The target is the tRNA threonylcarbamoyladenosine biosynthesis protein TsaE from Rhodospirillales.

Target sequence: MPSFDLASENDTARLGARLAGLARPGDVLALSGGLGAGKTALARAFIRAYLGNPQEEVPSPTFTLAQIYEGEKGQVWHLDLYRLEKPDDALELGIEEAFQDAVSLIEWPERLGALLPARALHVDLAFGAGEGERRAQLTGWRERLDA

Starting minibinder: MKLPPEAVEELREILRGAEEIEEIPLSKKGGFLRIRYVRDGKREIVFYDLEVMRPLAELVEELGIGADEVEFTLEEFQEELERLSQ

The two are predicted to dock like this:
């Protein structure tokens, strides 16, 4: 169960880019952590790396439930499910198709309940000891993370 | 509704490139607002909470959306969203 110390936002971005290099179509990344723990920063870095576009605009998730990006390797879905009232409402976003064919980055994954695939990589972000420091604990992708 | 300036600018740009806007109702109440749009030559899709973003959907209907009709300043655009949020 790997753990990463993230001394700064640059370390968070590097982790996001590393995970993008390991990701395959159909993968789901479940991003957990409190407000300000770095979920969106990790997701932004992932998306930019996966799409090969360092300038990709990744909007604030304030009122966005899902943003879908097209790339050469297929779609990336960025979901922020904070406002999701019931897990089954996510079916109307099209998540079943996303889980089959796309890479999905899901903030607030607990809102999905049983709809979250068991194969998901769990990325749990927490505040570290110092200012700006974070920690990431990863569960899943065991063989891929060891390579 | 009152939005930060960067969010207002994002919405303006999305509407300028919008190709399809669809309301997706949920079984009891609420729903999603789905917008397919082009920005910098790329097609993207966004989903918003419809109850939060209904003023945006109504503004689109009033304007008869094409890119040319979303030329409000950021302040003007915010004022229209607030008017429709009553």
């Amino acid at each position: 169960m790997p753990s990463f110390d993230l001394a700064s936002e640059n370390d968070t971005a590097r982790l996001g880019a590393r995970l993008a290099g390991l990701a395959r179509p159909g993968d789901v990344l479940a991003l957990s952590g409190g407000l300000g723990a770095g979920k969106t920063a990790l997701a932004r870095a992932f998306i930019r790396a996966y799409l090969g576009n360092p300038q990709e605009e990744v909007p604030s998730p304030t009122f966005t439930l899902a943003q879908i990006y097209e790339g050469e390797k297929g779609q990336v879905w960025h979901l922020d499910l904070y406002r999701l009232e019931k897990p089954d409402d996510a079916l109307e976003l099209g998540i079943e198709e996303a889980f089959q064919d796309a890479v999905s980055l899901i903030e607030w994954p607990e809102r999905l309940g049983a709809l979250l695939p068991a194969r998901a990589l769990h990325v749990d972000l927490a505040f570290g000891a110092g200012e700006g420091e974070r920690r990431a604990q990863l569960t899943g992708w065991r063989e891929r993370l060891d390579a | 509704m009152k939005l930060p300036p960067e969010a207002v600018e994002e919405l303006r740009e999305i509407l300028r490139g919008a190709e399809e806007i669809e309301e997706i109702p949920l079984s009891k109440k609420g729903g999603f607002l789905r917008i397919r749009y082009v920005r910098d030559g790329k097609r993207e899709i966004v989903f918003y909470d419809l109850e939060v973003m209904r003023p945006l959907a109504e503004l689109v209907e009033e304007l008869g959306i094409g890119a040319d009709e979303v030329e409000f300043t950021l302040e003007e655009f915010q004022e229209e969203l607030e008017r429709l949020s009553q």

All structures and effects on binding described here are computed, and none has been measured.

## Variant 1

L26F/F47L/Y48I alters three strand residues of the binder. L26 rests against target D89 and E92, F47 against A66 and L93, and Y48 against F63 and T64. Predicted binding is weaker than for the starting design. L47 keeps the backbone hydrogen bonds to target L65 and A66, but F26 has no steady partner and I48 loses T64, so reduced packing may be responsible.

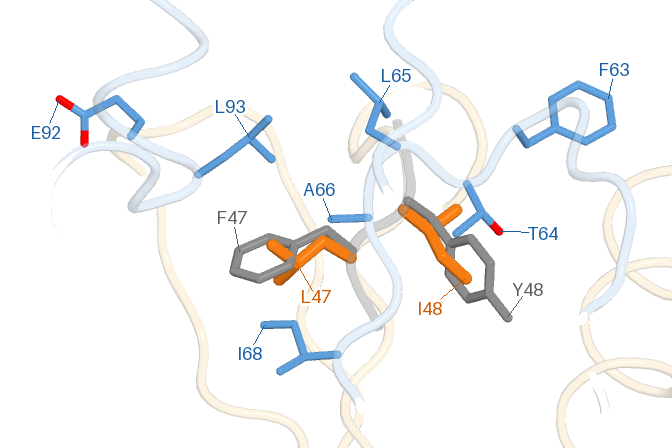
F47L/Y48I near target F63, T64, A66 and L93, with old side chains gray, new ones orange and target residues blue. Here and below, any dashes link polar atoms that lie close in one sampled model; only those that persist from model to model count as bonds in the text.

## Variant 2

F32R/Y37N changes binder strand 3, where F32 lies against target L65, D89, E92 and L93, and Y37 hydrogen-bonds to target Q67. The predicted loss is large. The binder can no longer be placed reliably, so its contacts are unknown. Arginine may suit the two leucines poorly, despite the acids nearby.

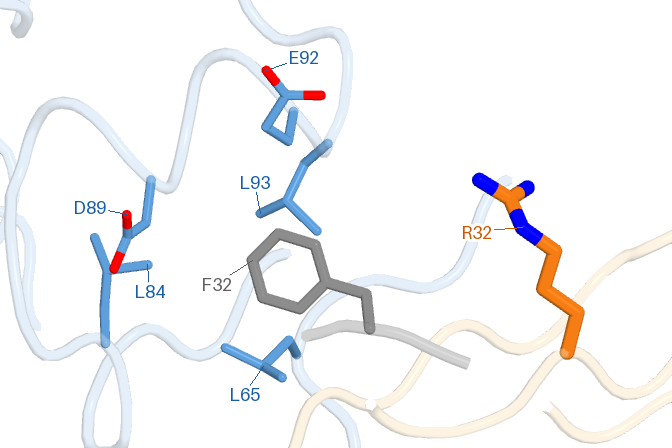
F32R, overlaid on the starting pose, near target L65, D89, E92 and L93.

## Variant 3

I45M/V46I modifies binder strand 4, where I45 packs and pairs its backbone with target I68, and V46 touches target Q67. Predicted affinity decreases. Those contacts persist and I46 also reaches target T64, so the local contacts do not explain the loss.

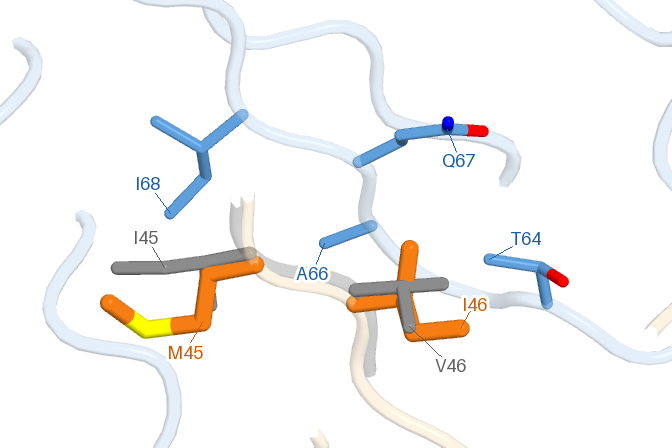
I45M/V46I beside target T64, Q67 and I68.

## Variant 4

K42W/I45T/V52L replaces a lysine that grazes target N53 and E56, the isoleucine facing I68, and a loop valine on F63. Predicted binding is stronger, and this variant becomes the current lead.

The binder shifts, and W42 lies against target E70, G71 and E72, while T45 and L52 keep their predecessors' partners. The broad indole ring covering this target loop plausibly helps, though the three substitutions are not tested separately.

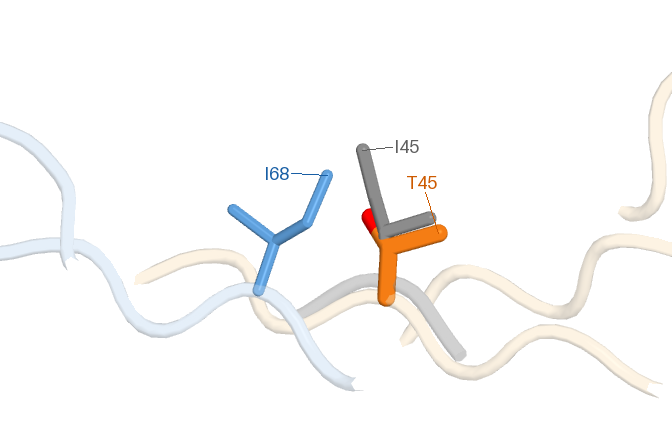
I45T beside target I68.

## Variant 5

E10A/F32I/L52Q spans three regions. In the current lead, E10 on helix 1 hydrogen-bonds to target T62, F63 and T64, F32 covers the patch around target L93, and L52 touches target F63. Predicted affinity decreases sharply. In a shifted pose, A10 has no steady contact, I32 loses target D89 and E92, and Q52 lies against target R83 instead. Lost hydrogen bonds and lost packing probably both contribute.

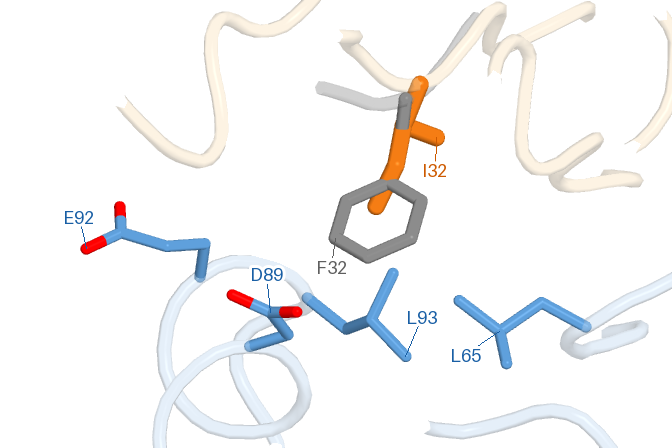
F32I near target L65, D89, E92 and L93.

## Variant 6

E10D/W42Y/R43W changes that same glutamate, the tryptophan on the target's E70 loop, and an arginine that skims target I68 to E70. The combination is predicted to impair binding. The pose shifts and W43 gains a backbone hydrogen bond to target E70, but D10 and Y42 make only marginal contact. Both may be too small to reach as their predecessors do.

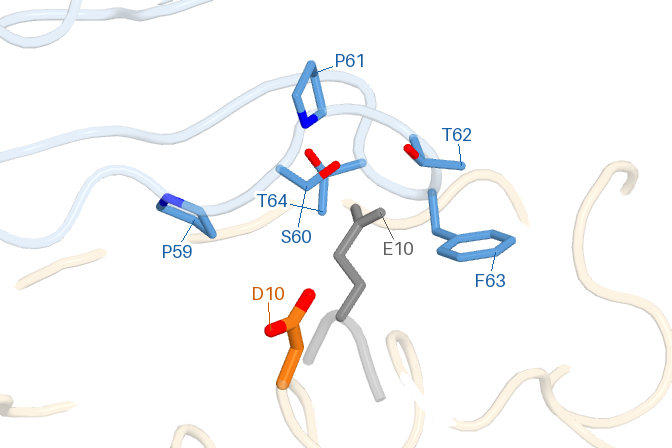
E10D beside the target loop from P59 to T64.

## Variant 7

E6I/E44S removes two binder acids: E6 touches target F63, and E44 lies on target Y69, near the like charge of target E56. Predicted binding is much weaker. I6 has no steady partner and S44 only brushes the target strand. Any relief of charge repulsion seems to be outweighed by lost packing.

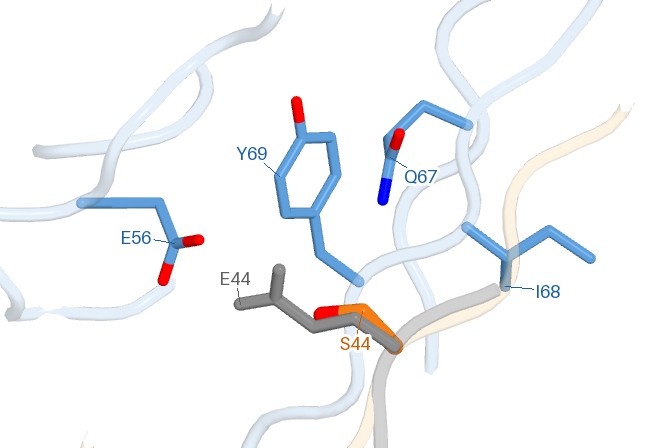
E44S near target E56, Q67, I68 and Y69.

## Variant 8

R43E/F47Y/L52V alters the lightly engaged R43, the ring resting on target A66, I68 and L93, and the leucine on target F63. A large predicted loss follows. Y47 keeps the backbone pairing but loses I68, E43 grazes target E70, and V52 still meets F63. A hydroxyl in a nonpolar patch and an acid beside E70 could each be costly.

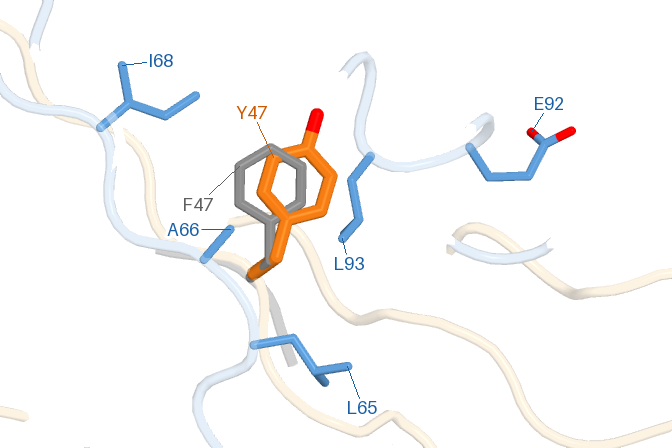
F47Y near target A66, I68 and L93.

## Variant 9

A7K/R43L replaces a helix alanine touching target F63 and the arginine that skims target I68 to E70. Predicted affinity decreases. The binder shifts, with K7 hydrogen-bonding to the backbone of target S60 and L43 scarcely reaching E70. A long, charged side chain may fit poorly where alanine meets the aromatic ring.

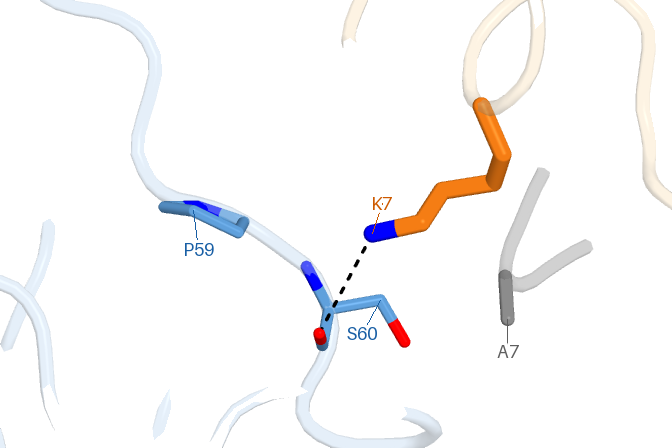
A7K near target P59 and S60, with the earlier binder overlaid on the new pose.

## Variant 10

G30Y/W42N changes a loop glycine just within reach of target E92 and the tryptophan covering target E70 to E72. Predicted binding is weaker. Y30 now rests against E92, but N42 retains only a glancing contact with E70, consistent with a large ring being useful at position 42.

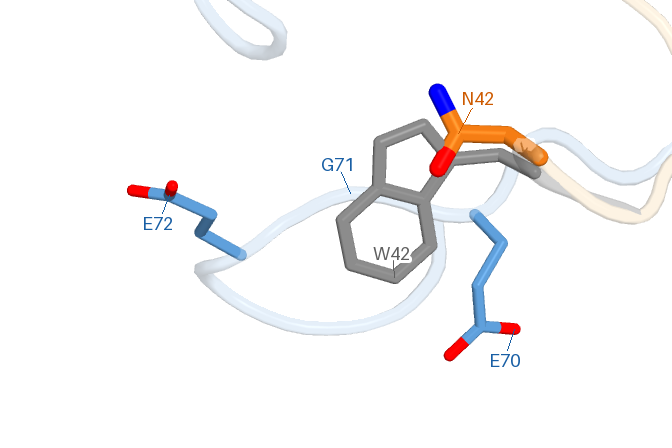
W42N beside target E70, G71 and E72.

## Variant 11

F32H/R43Q/F47D replaces the peripheral R43 and both phenylalanines that contact target L93. This is predicted to impair binding severely, and no dependable pose emerges. Polar or charged groups are probably poor partners for the nonpolar surface of target L65, A66, I68 and L93, where shedding their water would bring little in return.

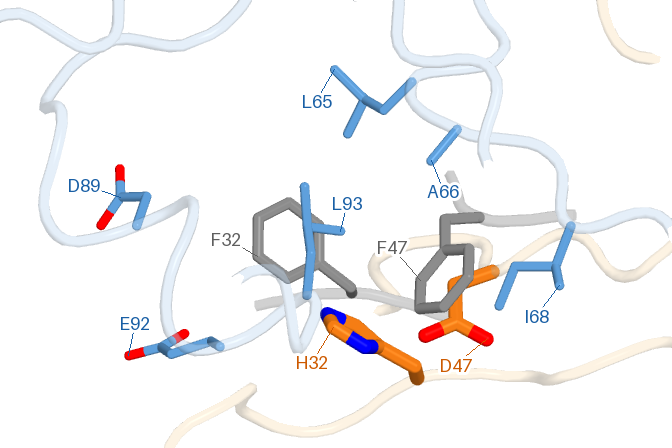
F32H/F47D, overlaid on the current lead's pose, near target L65, A66, I68 and L93.

## Variant 12

A7V/E44R changes the alanine on target F63 and the glutamate that sits on target Y69 near E56. The result is a predicted gain, and both substitutions join the current lead.

V7 still touches F63. R44 preserves the Y69 packing, forms a salt bridge with E56 and hydrogen-bonds to the backbone of target E70. Turning repulsion into attraction while keeping a long side chain is a likely benefit, though valine may contribute too.

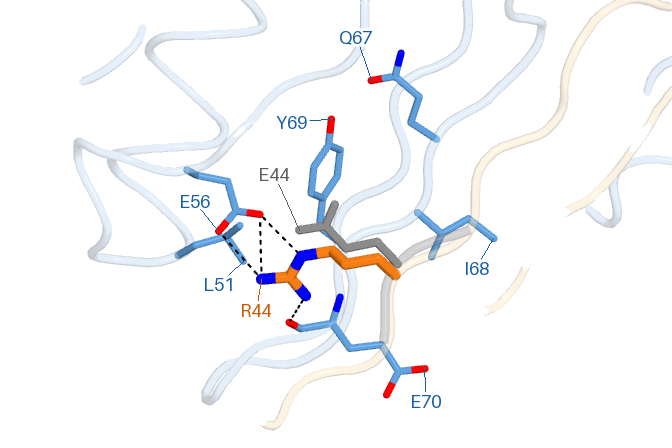
E44R near target E56, Y69 and E70.

## Variant 13

K29R/R44Y alters two salt-bridging binder residues: K29, in a loop, pairs with target E92, and R44 with target E56. Predicted affinity decreases greatly. Y44 still touches target Y69 and hydrogen-bonds to E56, but R29 has no steady contact despite its charge. Losing both salt bridges is a plausible cause.

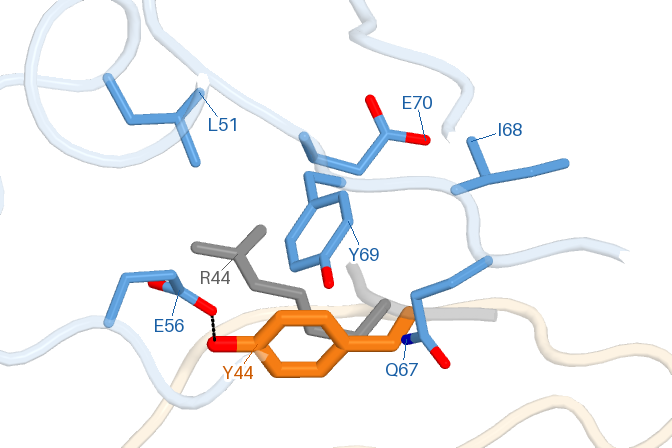
R44Y near target E56, Y69 and E70.

## Variant 14

V7G/Y48F/A67R changes the valine on target F63, the tyrosine on target F63 and T64, and a loop alanine with no steady partner. Predicted binding is weaker. F48 keeps both contacts, while neither G7 nor R67 engages the target. Glycine removes packing and may loosen helix 1, although the missing tyrosine hydroxyl could also matter.

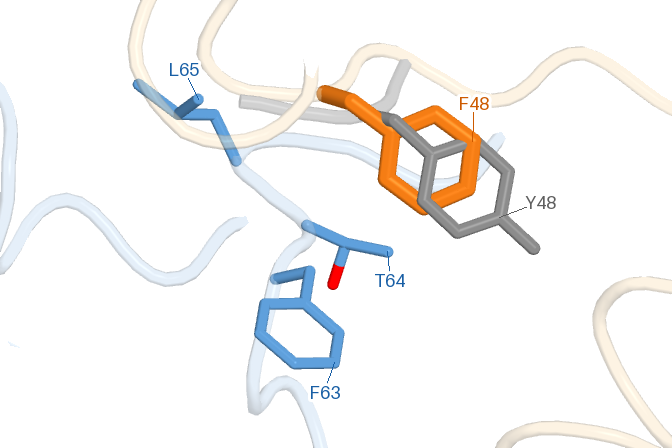
Y48F beside target F63, T64 and L65.

## Variant 15

V7G/D49N pairs the same helix substitution with one in strand 4, where D49 touches target L65 and makes a backbone hydrogen bond to target F63. The predicted loss is large. G7 hardly reaches F63, and N49 keeps L65 but loses the hydrogen bond. The salt bridge from K29 to target E92 also disappears. The steeper drop than in variant 14 suggests that aspartate helps seat this end of the strand, though D49N is not tested alone.

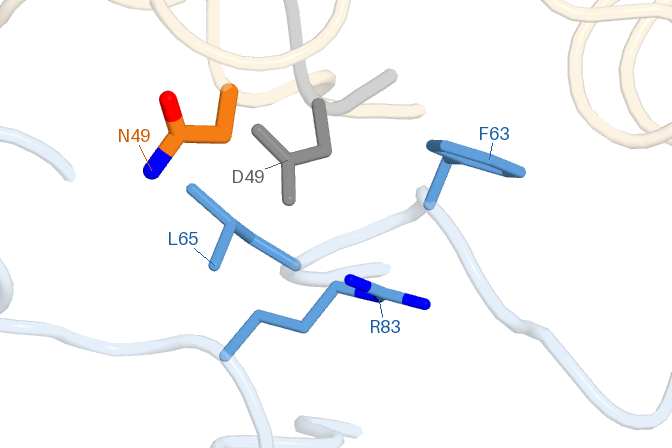
D49N near target F63, L65 and R83.

## Variant 16

E6A/V7G/A67R shortens two helix residues that touch target F63 and changes the unengaged loop alanine. It is predicted to impair binding. None of the new residues makes steady contact. Binder L3 moves onto F63, but apparently cannot make up for the helix packing.

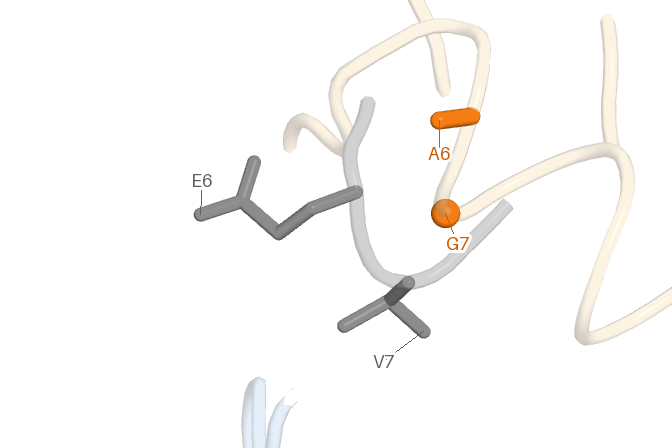
E6A/V7G, with the earlier binder overlaid on the new pose and no target residue close enough to draw.

## The final design

Variant 12 has the strongest predicted binding and a confidently modelled interface. It carries A7V/K42W/E44R/I45T/V52L relative to the start.

Final sequence: MKLPPEVVEELREILRGAEEIEEIPLSKKGGFLRIRYVRDGWRRTVFYDLELMRPLAELVEELGIGADEVEFTLEEFQEELERLSQ

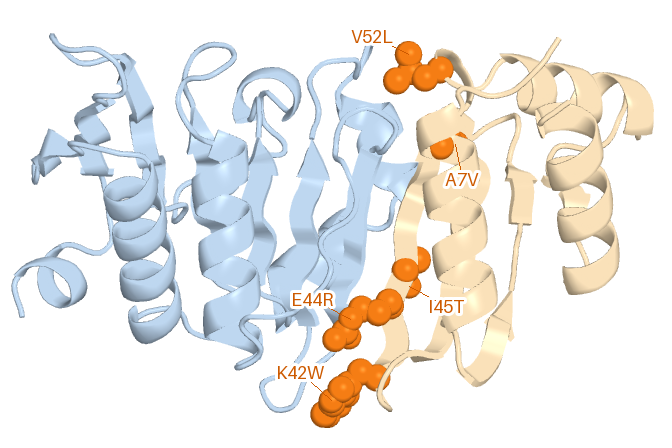
The final complex, with the target pale blue, the binder pale orange and the substituted side chains as orange spheres.

## What this target wants

The predictions favor a binder strand that pairs its backbone with the target between F63 and E70, through binder positions 43, 45, 47 and 49. They favor phenylalanines at 32 and 47 over the nonpolar patch around target L93, and a cluster of binder P4, E6, V7, Y48 and L52 around target F63. At the edges, the preferred design has tryptophan at 42 on the target's E70 loop, arginine at 44 facing target E56, and lysine at 29 facing target E92. It also keeps glutamate at 10 to reach the target's loop backbone, and aspartate at 49.

The predictions disfavor polar replacements at 32 and 47, glycine or lysine at 7, and smaller side chains at 6, 10 and 42. Because every variant combines substitutions, each of these preferences is an inference.